# A nanobody against a Sulfurovum heat-shock protein

This site asks a binder to handle two kinds of chemistry side by side. A loop presents nonpolar proline and leucine side chains among exposed backbone groups, while the neighboring helix presents charged and polar side chains that are costly to strip of water. The target is a heat-shock protein from an unclassified Sulfurovum, possibly a single domain of it, and the binder is a 118-residue nanobody.

Target sequence: MLTFEEEIHKALEVLNLPPLITKADIKRQYHHEAKKHHPDIGGDALKMEEISRAYKLLMSYIDNFRYTFNHEEINRVFPELGHNDKFKL

Starting nanobody: EVQLVESGGGLVQPGGSLRLSCAASDYTSNILEMGWYRQAPGKGREFVAAINRDGRTAYADSVKGRFTISRDNSKNTVYLQMNSLRAEDTAVYYCAATVYRGGFEWYWGQGTQVTVSS

Folding the sequences together gives this model.
């Protein structure tokens, strides 16, 4: 039985994703992999199902993440706050 | 078209240290992330550490606090400093690089053996 951590890492592997990525990267890679394995071009239906499950799991993780907005979390997103105009809200 | 050359592996006693290096030889590619993966006998390849173009890092829980990944931007070289080595760290260590060309493409080195034994 795989832990949730193992399931997430397997989903990244199924989609050929490295670990330092954004939601947009996951979406683009899903579409890329889906095109490559689509049954209409002779792709493997089992592989396409595996790709779809991996995408669903990763998006569920991303869409259900609860932010704290503490200093550590903010600095992970905006580590170079000295750049002019890049932090305009 | 990206070629990766690893070095720095070897035999070391428990508690010892090693520093692995990986140099990318193709300067025309847009390498987005480089990292280290390892494979022990009879096991699948597992993630160890990664660093992206922005200098952000990620580590497997099993190596946090003991291993440090860094990058020399002027040389397209990444390093893995491995401290407090344990028998469980024995594996072939592979350098990996990812490039984005309509999808993520992976390039791998040939691997370097790290053996931790008394």

All structures and binding effects here are computed rather than measured, and they may be mistaken. Residues are numbered sequentially along each chain, not by an antibody scheme.

At the start, binder E33 in CDR1, F47 in the framework, and N52 and A58 in CDR2 gather around the target's P18–P19–L20 loop. CDR3 spans from that loop to the helix bearing target D25, R28, Q29 and H32, and binder R56 reaches the backbone of target R76 and V77. Each mutant is made from, and compared with, the best design so far, called the baseline. All mutations are in the binder.

## CDR3 at the helix, CDR1 and CDR2 at the loop

With Y100W, predicted binding to the target rises. The CDR3 tyrosine rests against target R28, and tryptophan keeps that contact while extending to Q29. The larger ring probably covers more of these long side chains, whose methylene groups offer nonpolar surface. Y100W joins the baseline.

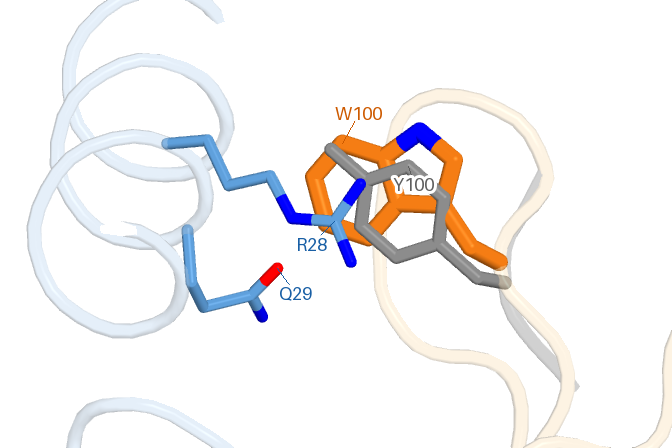
Y100W beside target R28 and Q29, with the old side chain in gray, the new one in orange and target residues in blue. These views use one predicted model apiece and draw its polar contacts as dashes; the description keeps to bonds found in a majority of the models.

For the mutant carrying E33N and A58R, computed affinity is lower than the baseline's. The shorter N33 keeps the hydrogen bond to the backbone of target L20 but no longer lies against P18 or P19. Binder R58 still touches target L20 and adds a hydrogen bond to the P19 backbone, and binder A50 and W106 also meet that proline. Lost cover at position 33 may outweigh these gains, but the mutations cannot be judged separately.

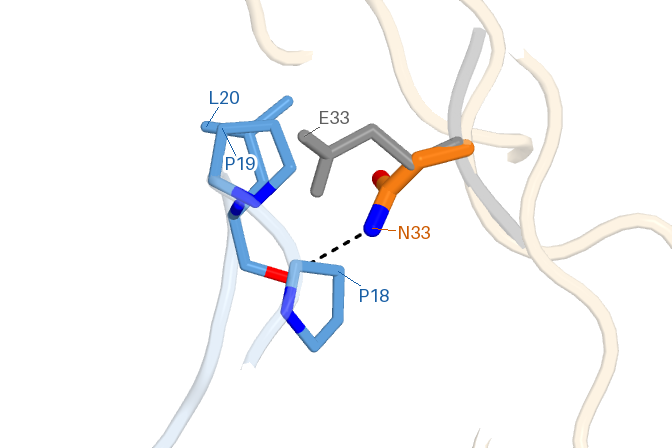
E33N with target P18, P19 and L20.

G102D has essentially no effect on predicted binding. This CDR3 position hydrogen bonds to target H32 through its backbone, which aspartate can do as well as glycine. The carboxylate finds no partner of its own, and the baseline keeps G102.

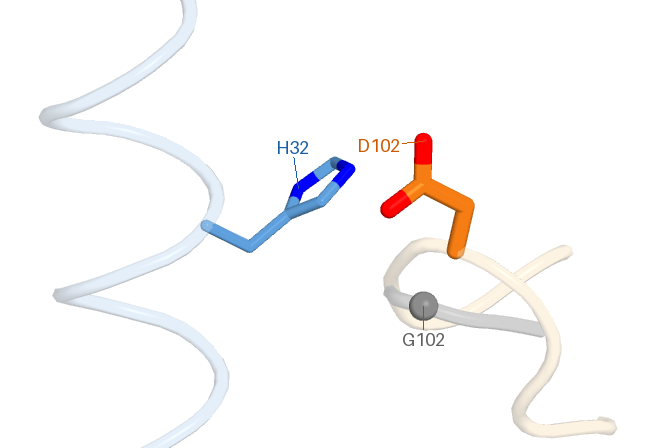
G102D next to target H32.

With F104V in place, the target is expected to be held more tightly. Valine keeps this CDR3 position's backbone hydrogen bonds to target N16 and Q29 and still leans on Q29, but gives up the ring's contacts with L17, P18 and D25. The nanobody shifts: its L32 meets target P18, its W100 reaches target D25, and its G103 takes over from G102 in bonding to target H32. Binder E33 leaves target P19, and binder D61 moves away from the like-charged target E5. The smaller side chain plausibly lets the whole interface settle better. F104V is carried forward.

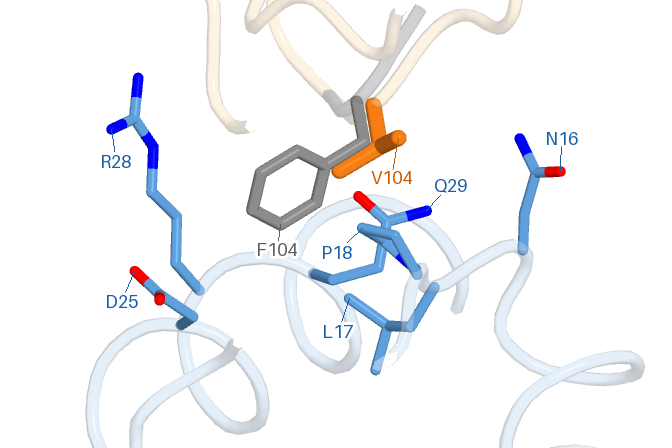
F104V among target N16, L17, P18, D25, R28 and Q29.

## Around the proline loop and target H32

The prediction for E33P is poorer binding. Proline touches target L20 but loses the glutamate's hydrogen bond to that backbone and its contact with P18. Binder L32 also leaves target P18, binder N52 leaves target L20, and binder R56 loses its bond to target R76, although binder G102 regains target H32. The short, rigid residue may both uncover the loop and disturb how CDR1 sits.

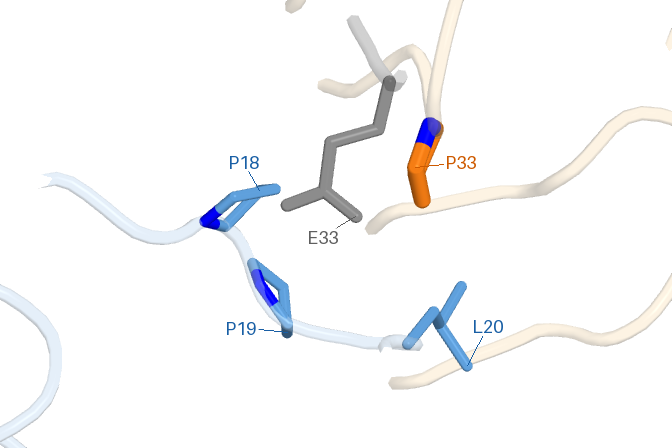
E33P facing target P18, P19 and L20.

The mutant combining N52D and G102L is expected to bind less avidly than the baseline. Binder D52 lies against target L20 as the asparagine does, while the backbone bond to target H32 passes from binder G103 to L102. A charge beside leucine could be costly, as could the loss of a flexible glycine, but neither effect is isolated.

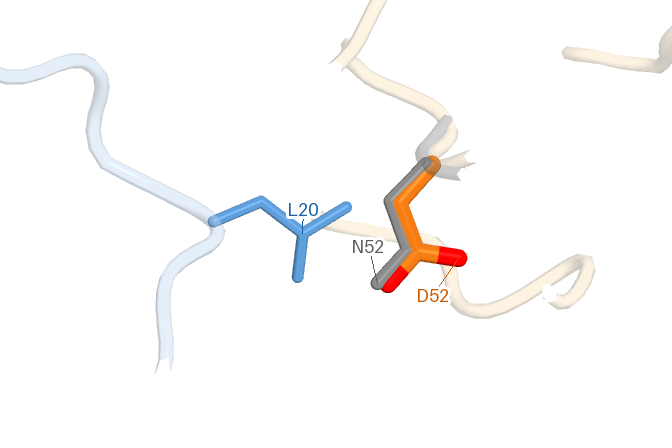
N52D by target L20, with the old binder laid onto the new pose.

Given A50S and G103K together, predicted binding drops sharply. In the baseline, binder A50 only grazes target P19 and L20, and the backbone of binder G103 bonds to target H32. The mutant cannot be placed reliably, so its contacts are unknown. Lysine might disrupt a CDR3 turn that relies on glycine, or serine might be too polar beside the loop.

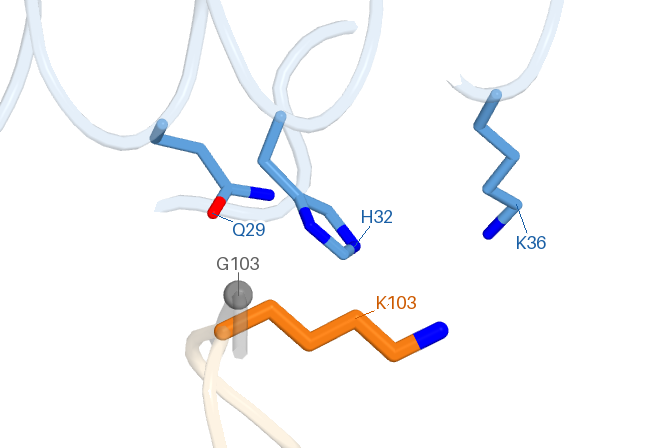
G103K laid onto the earlier design's pose, near target Q29, H32 and K36.

For the T57A mutant, modelled affinity falls below the baseline's. Both threonine and alanine at this CDR2 position merely brush target L20, so the contacts do not explain the loss.

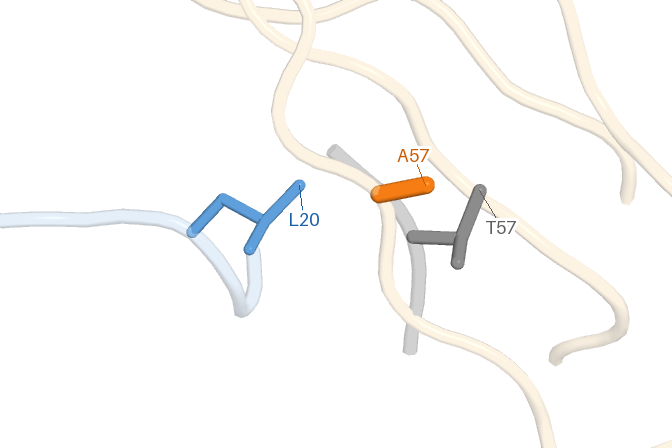
T57A near target L20.

Pairing E33K with A58L greatly weakens predicted binding. Baseline E33 lies against target P18 and L20, and binder A58 against L20, but the mutant has no dependable bound arrangement. Charge reversal, added bulk or both may be responsible.

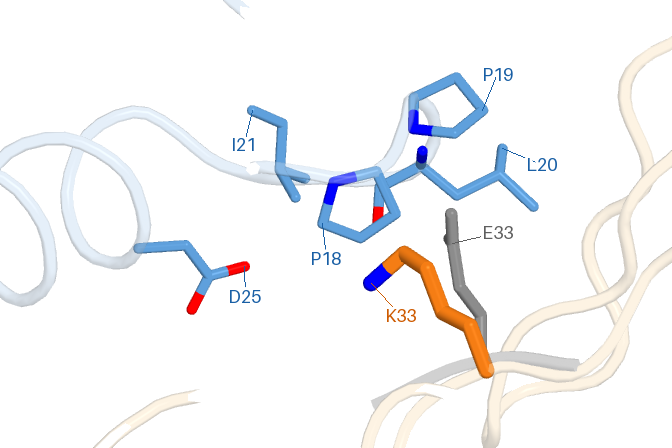
E33K laid onto the earlier design's pose, with target P18, P19, L20, I21 and D25.

Should L32Y be adopted, the target is predicted to be held more weakly. This CDR1 position trades its contact with target P18 for hydrogen bonds to D25 and the L20 backbone. Binder E33 and V104 pick up target P19 and P18, respectively. The new bonds may not repay the cost of desolvating a hydroxyl and losing the leucine's nonpolar contact.

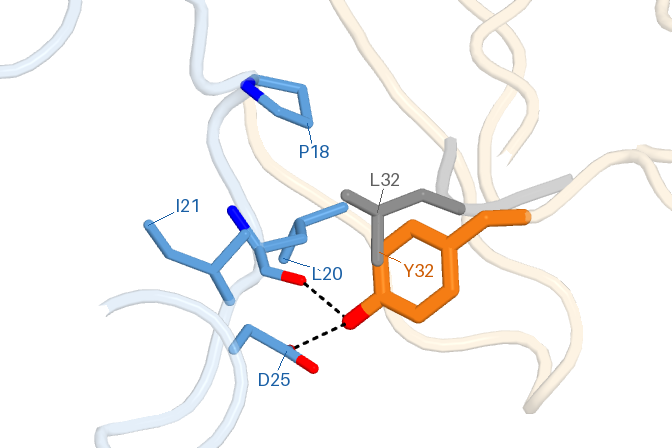
L32Y among target P18, L20, I21 and D25.

The computed result for E33D is much poorer binding. Glutamate reaches target P18 and the L20 backbone, whereas the aspartate mutant yields no trustworthy complex. The charge is unchanged, which suggests that geometry matters: aspartate has less reach and less nonpolar surface to lay against the proline.

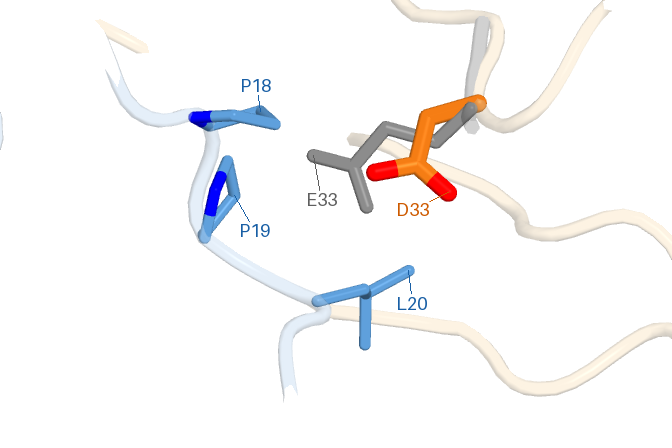
E33D laid onto the earlier design's pose, beside target P18, P19 and L20.

## CDR2 and the adjoining CDR1 positions

The I51V mutant is expected to bind about as well as the baseline. Either side chain makes only glancing contact with target L20, so the missing carbon seems to matter little. I51 stays.

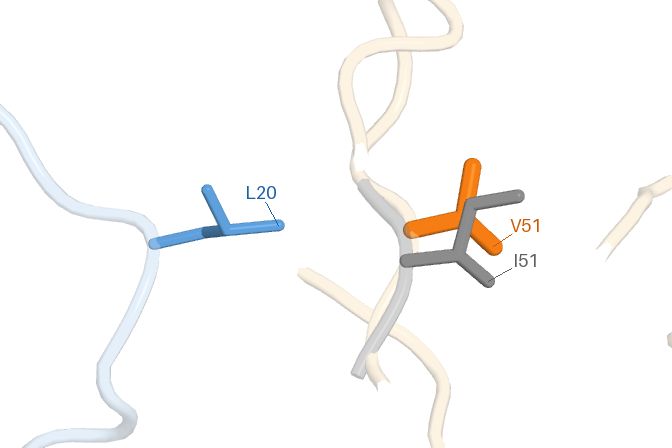
I51V near target L20.

With E33V and R56K, predicted binding stays about level. Binder V33 retains target P18 but loses L20 and the hydrogen bond there. Binder K56 gives up the arginine's bonds to the backbone of target R76 and V77 and only skims L20. These bonds appear dispensable in this combination, perhaps because the proline stays covered, though the mutations could also offset each other. Neither is kept.

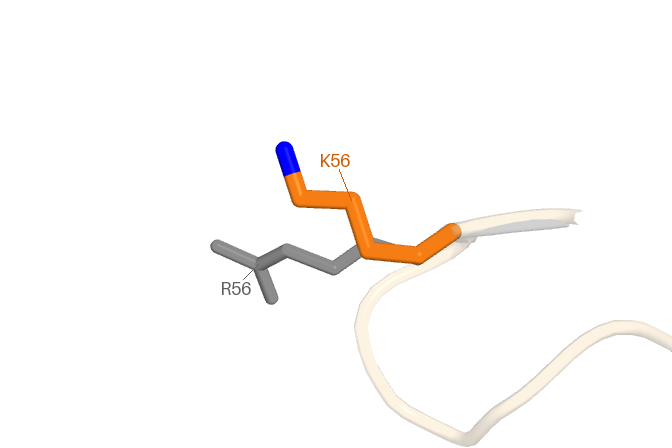
R56K with the old binder laid onto the new pose and no target residue close enough to draw.

For A50G, computed affinity roughly matches the baseline's. Alanine is at the fringe of target P19 and L20, and glycine at the fringe of L20 alone, so there is apparently little to lose. A50 stays.

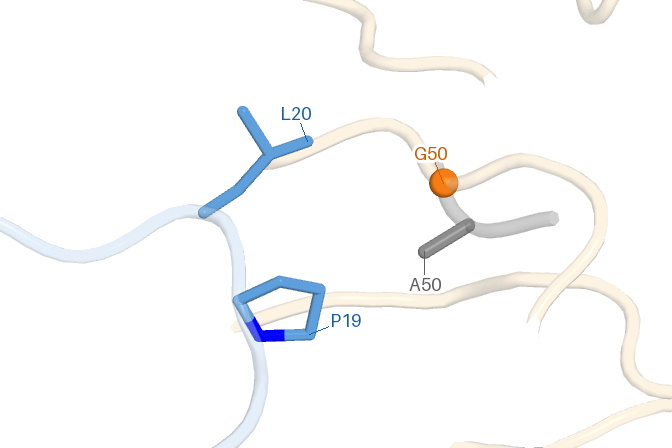
A50G with target P19 and L20.

Together, L32F and E33Q improve predicted binding. Both positions stay against target P18. The hydrogen bond from binder position 33 moves from the backbone of target L20 to that of P19, and binder N52 now bonds to the L20 backbone. Phenylalanine offers proline an aromatic face without tyrosine's hydroxyl, while glutamine keeps glutamate's length and can donate a hydrogen bond to a carbonyl. Either could account for the gain, and both enter the baseline.

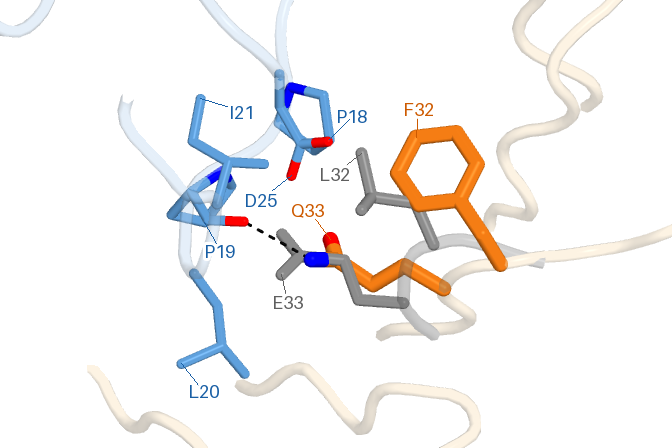
L32F and E33Q among target P18, P19, L20, I21 and D25.

## The surroundings of target P18 and the interface rim

With W106M, the target is expected to be held far more weakly. The CDR3 tryptophan hydrogen bonds to both the backbone and side chain of target N16 and lies against P18. Methionine keeps only a faint contact with N16. It lacks the indole's flat face and NH donor, which probably explains much of the loss.

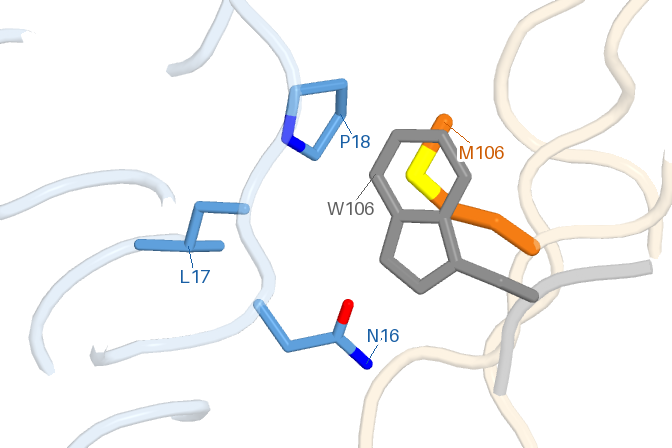
W106M beside target N16, L17 and P18.

The prediction for T57W is essentially unchanged binding. Threonine skims target L20, and tryptophan skims L20 and L89 without settling on either. There seems to be room for bulk here but no reward, and T57 stays.

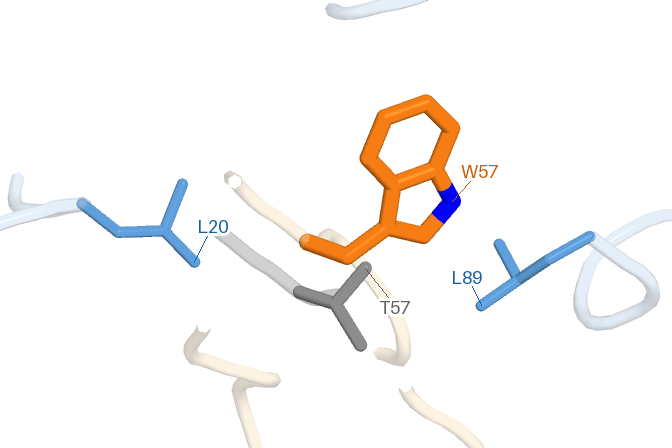
T57W with target L20 and L89.

The mutant combining Q33W and T98F is predicted to bind far less avidly than the baseline. Binder Q33 and the CDR3 residue T98 both sit against target P18, with Q33 also bonded to the target's P19 backbone. No reliable complex emerges for the mutant. Large rings may overcrowd this spot, although neither mutation can be blamed alone.

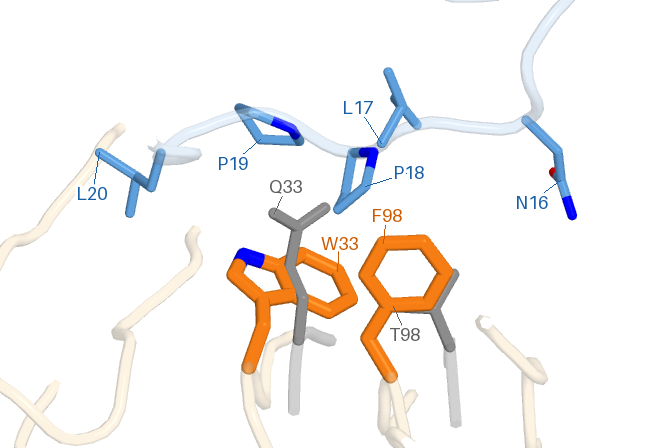
Q33W and T98F with target N16, L17, P18, P19 and L20.

Given I31V, modelled binding stays about level. Neither side chain at this CDR1 position makes lasting contact with the target, and the baseline keeps I31.

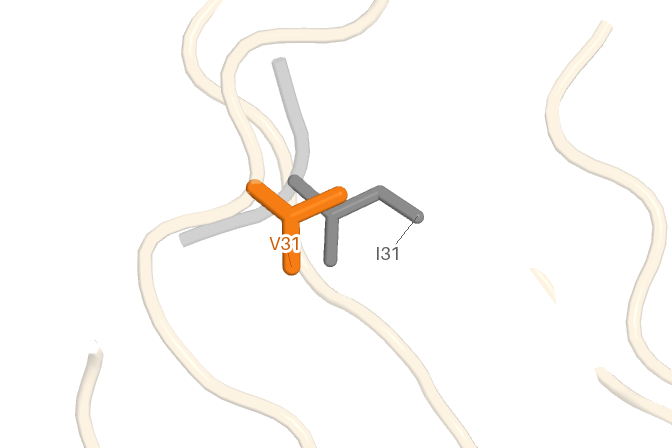
I31V, with no target residue close enough to draw.

## The whole interface

The best design carries L32F, E33Q, Y100W and F104V. It is predicted to bind far better than the starting nanobody, and its interface is modelled with confidence.

Final nanobody: EVQLVESGGGLVQPGGSLRLSCAASDYTSNIFQMGWYRQAPGKGREFVAAINRDGRTAYADSVKGRFTISRDNSKNTVYLQMNSLRAEDTAVYYCAATVWRGGVEWYWGQGTQVTVSS

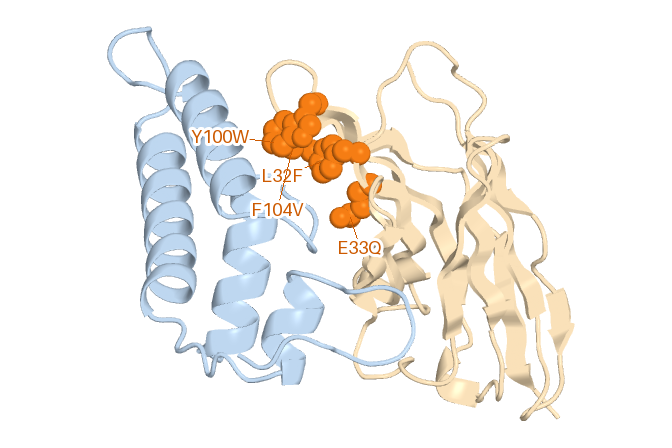
The final complex, with the target in pale blue, the binder in pale orange and side chains that differ from the start as orange spheres.

The predictions favor a binder that covers target P18 closely and hydrogen bonds to the backbone around it. Binder F32, Q33, T98 and W106 surround that proline. Position 32 does best with a nonpolar side chain, position 33 with one that reaches the proline, and the best pairing tried is phenylalanine with glutamine. Tryptophan at 106 also secures target N16. Binder F47 covers target P19, and binder N52 and A58 cover target L20.

Along the helix, the predictions favor a broad aromatic at binder position 100, spread over target D25, R28 and Q29, and a compact valine at binder position 104. The CDR3 backbone supplies hydrogen bonds to target N16, Q29 and H32. Binder positions 31 and 51 tolerate conservative changes, and 57 accepts tryptophan but fares worse with alanine.

The predictions argue against aspartate or proline at binder position 33, tyrosine at 32 and methionine at 106. Less certainly, because they appear only in double mutants, bulk at 33, 58 or 98 and new charges at 33, 52 or 103 are also best avoided. Added hydrogen bonds do not appear to compensate when CDR1 loses its contact with target P18.